The surface this nanobody covers combines a patch of beta strands, the loops beside it and a helix near the end of the target chain. The target is an RNA-binding S4 domain-containing protein from Desulfobulbaceae, possibly just one domain of it.

Target sequence: MQQENHRLVTITTSYIELDKLLKRENMVASGGEARFLISQGTALVNGSKEIRKRRKLYPGDTVDFDGVTLHITTSSSCSAQKGLVEQED

Starting nanobody: QVQLQESGGGLVQPGGSLRLSCSASGSFAIVLIMGWYRQALGKQRELVANILLDGIAKYIDSVKGRFTISRDNAKNMVYLQMNSLKPEDTAVYFCNALVLISGTPSSLRVYWGQGTQVTVSS

Every structure and outcome here is predicted, and none is measured. Residues are numbered sequentially along each chain, without an antibody numbering scheme. Mutations are always in the binder, and each mutant is compared with the current lead, the best design so far.

## Mutant 1

Problem: How would binding shift if the binder took on A29V, D54A and P105T?

Solution: It would probably weaken greatly, with no reliable pose. In the starting design, Ala29 in CDR1 only grazes the target's Glu88, and Pro105 in CDR3 has no steady contact. Asp54 in CDR2, however, hydrogen-bonds to the target's Thr74 and Ser76. Alanine's side chain cannot, making D54A the likeliest cause.

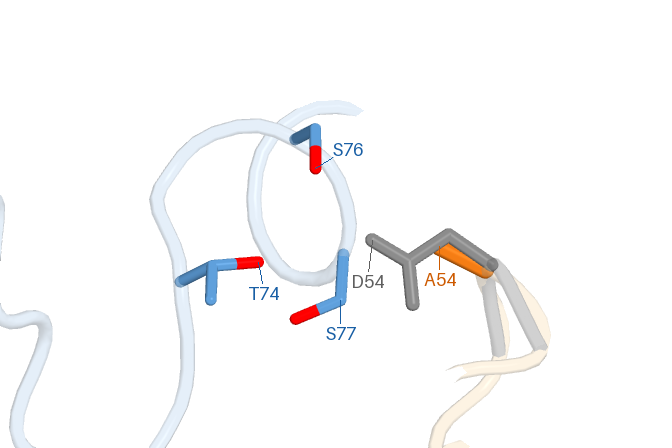
D54A on the earlier pose near Thr74, Ser76 and Ser77, with the old side chain gray, the new one orange and target residues blue. Dashes in these pictures mark polar contacts in a single prediction; the text goes by what most predictions agree on, which may be fewer bonds.

## Mutant 2

Problem: Tell me if I56T with V110S compromises binding.

Solution: It doesn't; predicted binding strengthens. In CDR2, Ile56 rests on the target's Thr74, whereas threonine only brushes Pro59. In CDR3, Ser110 keeps valine's contact with the target's His6 and adds a backbone hydrogen bond to Glu4. The binder's framework Leu47 also gains a backbone bond to the target's Asn46. Smaller, polar side chains may let the binder settle more closely. Both mutations carry forward.

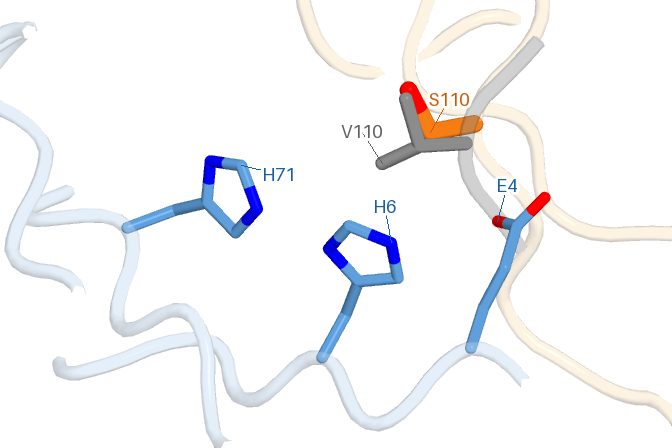
V110S beside the target's Glu4, His6 and His71.

## Mutant 3

Problem: Describe the change in predicted affinity from L52I and L53K.

Solution: Predicted affinity falls sharply, and the pose becomes uncertain. In CDR2, Leu52 sits against the target's Pro59 and Ser77, while Leu53 skims Ser77. Isoleucine branches nearer the backbone and lysine adds charge, so either could disturb the fit.

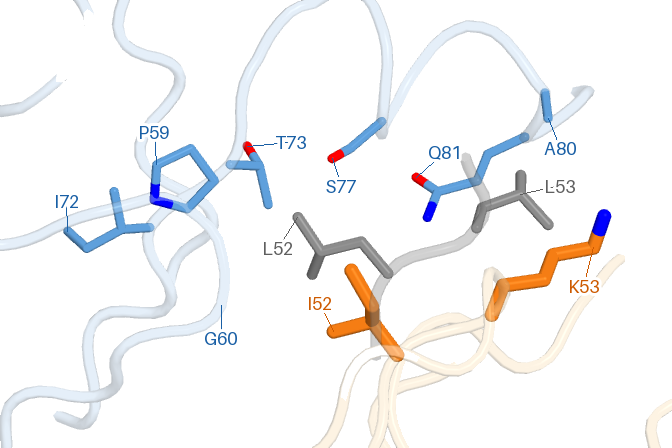
L52I and L53K near the target's Pro59, Ser77 and Gln81.

## Mutant 4

Problem: How would binding respond to L52I, L53T and L100F?

Solution: It would likely weaken greatly, again without a dependable pose. The same CDR2 leucines change, along with Leu100 in CDR3, which touches the target's Leu84. Lysine's charge cannot explain this result, so suspicion shifts toward the shared L52I, though position 53 changes both times too.

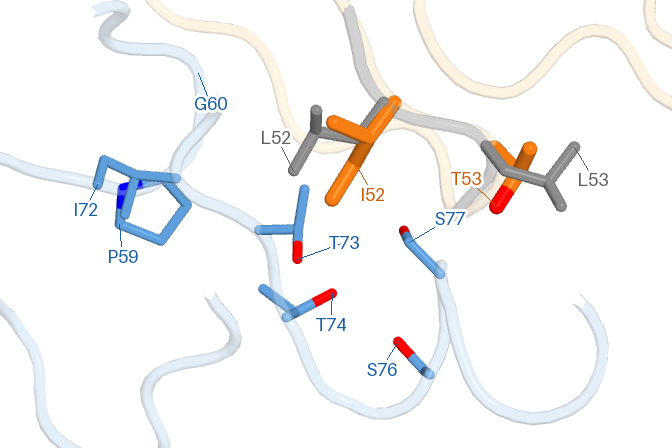
L52I and L53T on the earlier pose, near the target's Pro59, Thr73 and Ser77.

## Mutant 5

Problem: Tell me if I101L, S102L and T104P compromise binding.

Solution: They don't; binding is predicted to improve. None of these CDR3 positions has a steady contact beforehand. Leu101 still has none, but Leu102 now lies against the target's Leu84 and Glu88, and Pro104 grazes Glu88. The binder's Gly103 gains a backbone hydrogen bond to Glu88. Leucine plausibly supplies a nonpolar surface for the helix, while proline may stiffen the loop. All three join the current lead.

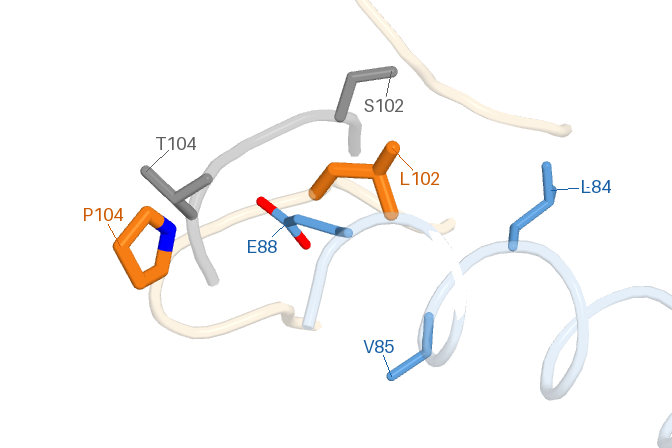
S102L and T104P beside the target's Leu84, Val85 and Glu88.

## Mutant 6

Problem: Describe what L52Y and T56S do to predicted affinity.

Solution: It drops steeply, and no convincing pose remains. In CDR2, Leu52 now nestles against the target's Pro59 and Thr73, while Thr56 hardly meets Pro59 and Thr74. A tyrosine ring may not fit a space suited to leucine.

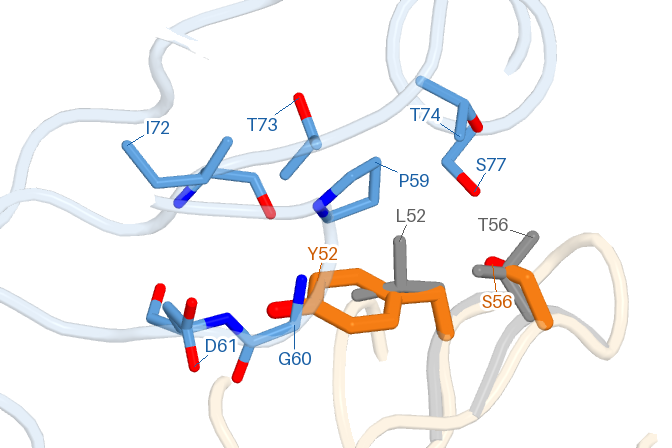
L52Y and T56S on the earlier pose, near the target's Pro59, Thr73 and Thr74.

## Mutant 7

Problem: How would binding shift with G103Y and L108R?

Solution: It would probably become much weaker, with no settled pose. In CDR3, Gly103 bonds through its backbone to the target's Glu88, and Leu108 covers His6 and Leu8. Tyrosine may restrict a backbone shape that glycine allows, and arginine puts charge against the target's nonpolar Leu8.

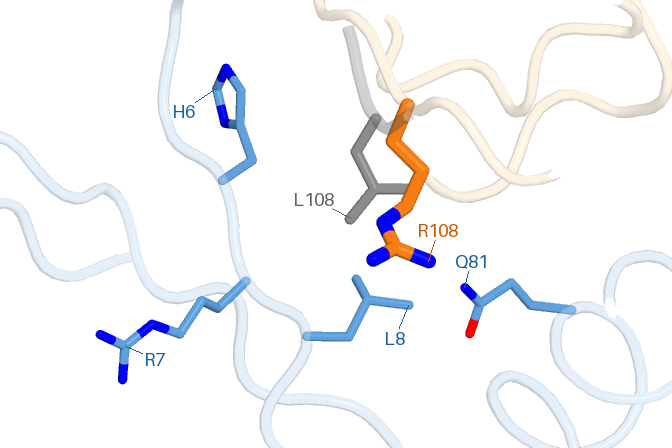
L108R on the earlier pose, near the target's His6, Arg7 and Leu8.

## Mutant 8

Problem: Tell me if L32I, L98P and L102F compromise binding.

Solution: Yes, severely in the prediction, which finds no trustworthy pose. Leu32 in CDR1 contacts the target's Gln81. In CDR3, Leu98 meets the target's His6 and His71, and Leu102 meets Leu84 and Glu88. All three change shape, and proline also removes a backbone hydrogen-bond donor, so blame is hard to assign.

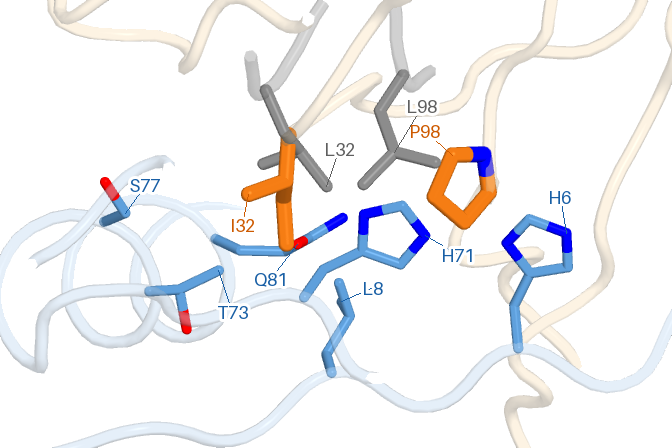
L32I and L98P near the target's His6, His71 and Gln81.

## Mutant 9

Problem: Describe the effect of L52Y and L98N on predicted affinity.

Solution: It falls a long way, and the pose is unreliable. Tyrosine again replaces the CDR2 leucine against the target's Pro59 and Thr73. In CDR3, asparagine offers the target's His6 and His71 a polar amide in place of a hydrocarbon surface. Either change could suffice.

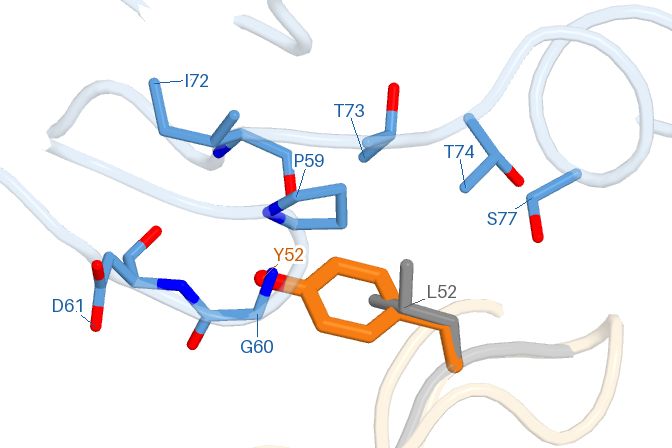
L52Y on the earlier pose, near the target's Pro59, Gly60 and Thr73.

## Mutant 10

Problem: How would binding change if the binder took on T56L, L100I and L108I?

Solution: It would likely weaken greatly. Leu56 in CDR2 firms up contact with the target's Pro59, and Ile100 in CDR3 retains the target's Gln81, Leu84 and Val85. But Ile108 keeps the target's Leu8 while losing His6, and the binder's Asp54 loses hydrogen bonds to Thr74 and Ser77. The added packing apparently does not repay these losses.

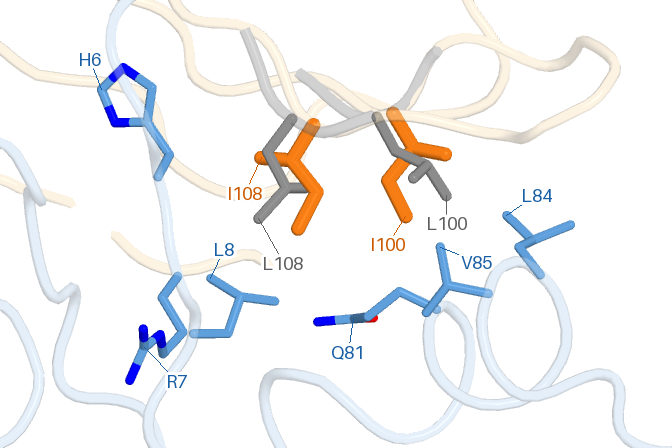
L100I and L108I near the target's His6, Leu8, Gln81 and Leu84.

## Mutant 11

Problem: Tell me if L98T with L100F compromises binding.

Solution: Yes, predicted binding weakens. In CDR3, Phe100 keeps leucine's contacts with the target's Gln81, Leu84 and Val85, but Thr98 loses His6 and scarcely reaches His71. The binder's Leu102 also leaves Glu88, and Ser110 loses its bond to Glu4. Threonine is probably too short to span both histidines.

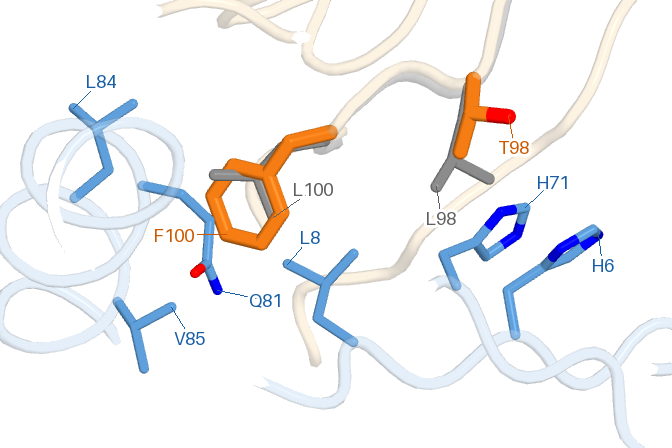
L100F and L98T near the target's His6, His71, Gln81 and Leu84.

## Mutant 12

Problem: Describe the change in predicted affinity from D54N, L100I and R109T.

Solution: It falls sharply, with no credible pose. Asp54 in CDR2 hydrogen-bonds to the target's Thr74, Ser76 and Ser77. In CDR3, Leu100 lies on the target helix and Arg109 just brushes the target's Glu4. An earlier mutant with L100I keeps its pose, which hints that the carboxylate at 54 matters, although R109T may contribute.

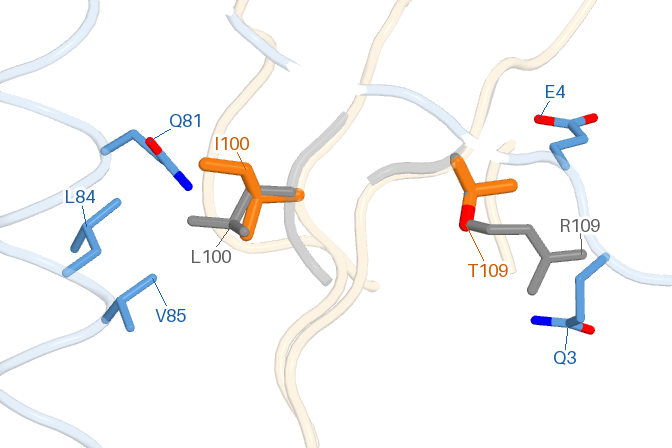
L100I and R109T on the earlier pose, near the target's Glu4, Gln81 and Leu84.

## Mutant 13

Problem: How would binding shift with L98Y and L108A?

Solution: It would probably weaken greatly, leaving the pose in doubt. Both CDR3 leucines press on the target's His6, with Leu98 also reaching His71 and Leu108 reaching Leu8. Tyrosine may crowd this strand patch, while alanine may leave a gap.

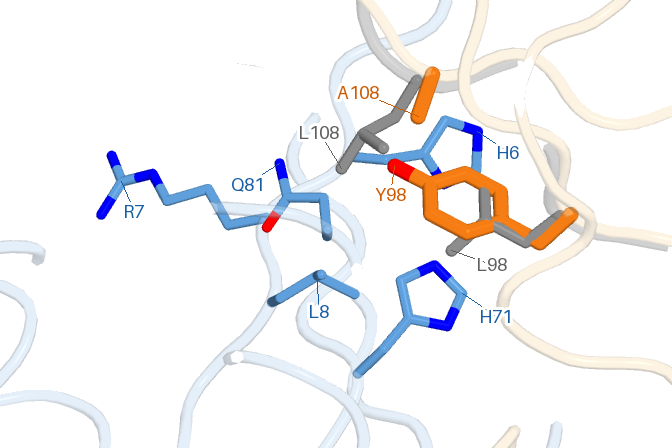
L98Y and L108A on the earlier pose, near the target's His6, Leu8 and His71.

## Mutant 14

Problem: Tell me if K58H, L98Q and L100S compromise binding.

Solution: Yes, the predicted loss is large, and no firm pose emerges. Lys58 in CDR2 forms a salt bridge with the target's Asp61, which the shorter, mostly neutral histidine is unlikely to keep. In CDR3, polar residues replace the leucines on the target's histidines and helix. Any of these could matter.

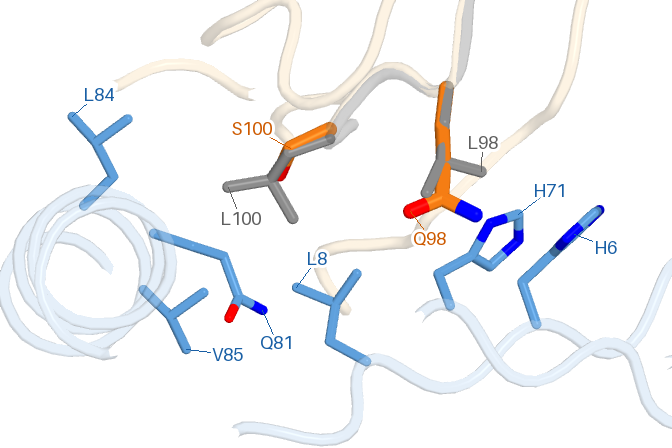
L98Q and L100S on the earlier pose, near the target's His6, His71 and Leu84.

## Mutant 15

Problem: Describe what D54H and T56S do to predicted affinity.

Solution: It drops steeply, without a reliable pose. In CDR2, Thr56 has only glancing contacts, whereas Asp54 bonds to the target's Thr74, Ser76 and Ser77. As with alanine and asparagine, losing the carboxylate, a good partner for hydroxyl groups, is the likelier explanation.

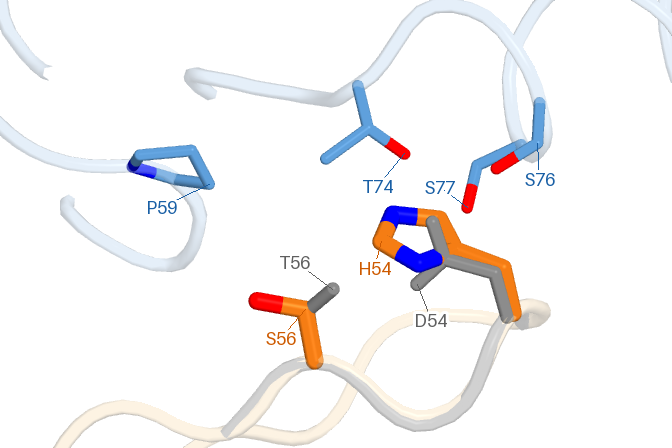
D54H and T56S on the earlier pose, near the target's Thr74, Ser76 and Ser77.

## Mutant 16

Problem: How would binding respond to A57K and P105E?

Solution: It would probably strengthen. Neither position 57 in CDR2 nor 105 in CDR3 steadily touches the target, before or after. Elsewhere, the binder's Ile30 gains the target's Val85, Leu53 moves from Ser77 to Ala80 and Gln81, and Leu100 loses Leu84 and Val85. These mixed shifts do not clearly explain the gain. Both mutations carry forward.

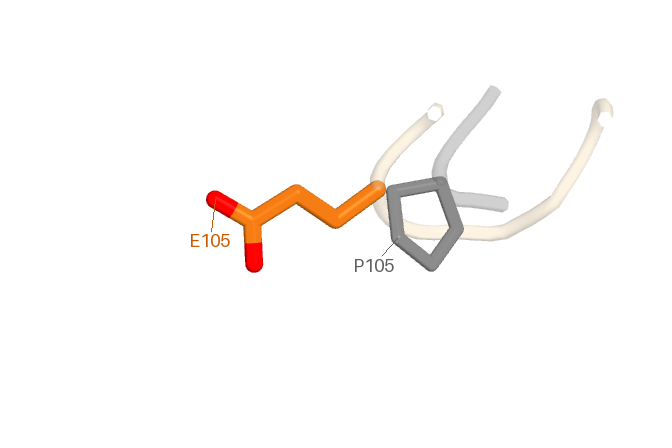
P105E, with no target residue close enough to draw.

## Mutant 17

Problem: Tell me if L100Y with L102Y compromises binding.

Solution: Yes, binding is predicted to weaken. In CDR3, Tyr100 preserves contact with the target's Gln81, but Tyr102 gives up Glu88 and only skims Leu84. The binder's Ile30 and Leu53 lose Val85 and Leu84, respectively. The larger rings may push the binder away from the helix.

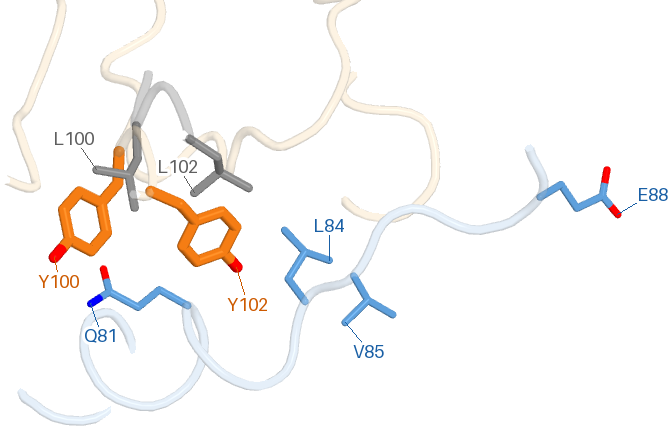
L100Y and L102Y near the target's Gln81, Leu84, Val85 and Glu88.

## What this target favors

The best design is mutant 16, carrying I56T, A57K, I101L, S102L, T104P, P105E and V110S. Its modelled interface is confident, and it is predicted to bind far better than the starting nanobody.

Final nanobody: QVQLQESGGGLVQPGGSLRLSCSASGSFAIVLIMGWYRQALGKQRELVANILLDGTKKYIDSVKGRFTISRDNAKNMVYLQMNSLKPEDTAVYFCNALVLLLGPESSLRSYWGQGTQVTVSS

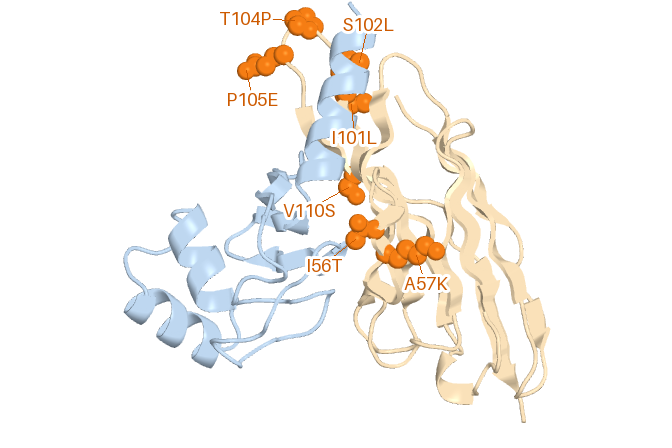
The final complex, with the target pale blue, the binder pale orange and side chains that differ from the start as orange spheres.

Every mutant combines mutations, so preferences at single positions are inferences. In CDR2, the predictions favor Asp54 for hydrogen bonds to the target's Thr74, Ser76 and Ser77, Lys58 for a salt bridge to Asp61, and Leu52 against Pro59 and Thr73. In CDR3, they favor Leu98 and Leu108 over the target's His6, His71 and Leu8, with small Ser110 alongside. Along the target helix from Ala80 to Glu88, they favor aliphatic side chains: the binder's Ile30, Leu32, Leu53, Leu100 and Leu102.

The predictions argue against removing the carboxylate at 54 or replacing the interface leucines with aromatic or polar residues, or even with isoleucine. They leave more room at the margins, with threonine at 56 and charged residues at 57 and 105, which have no steady contact with the target.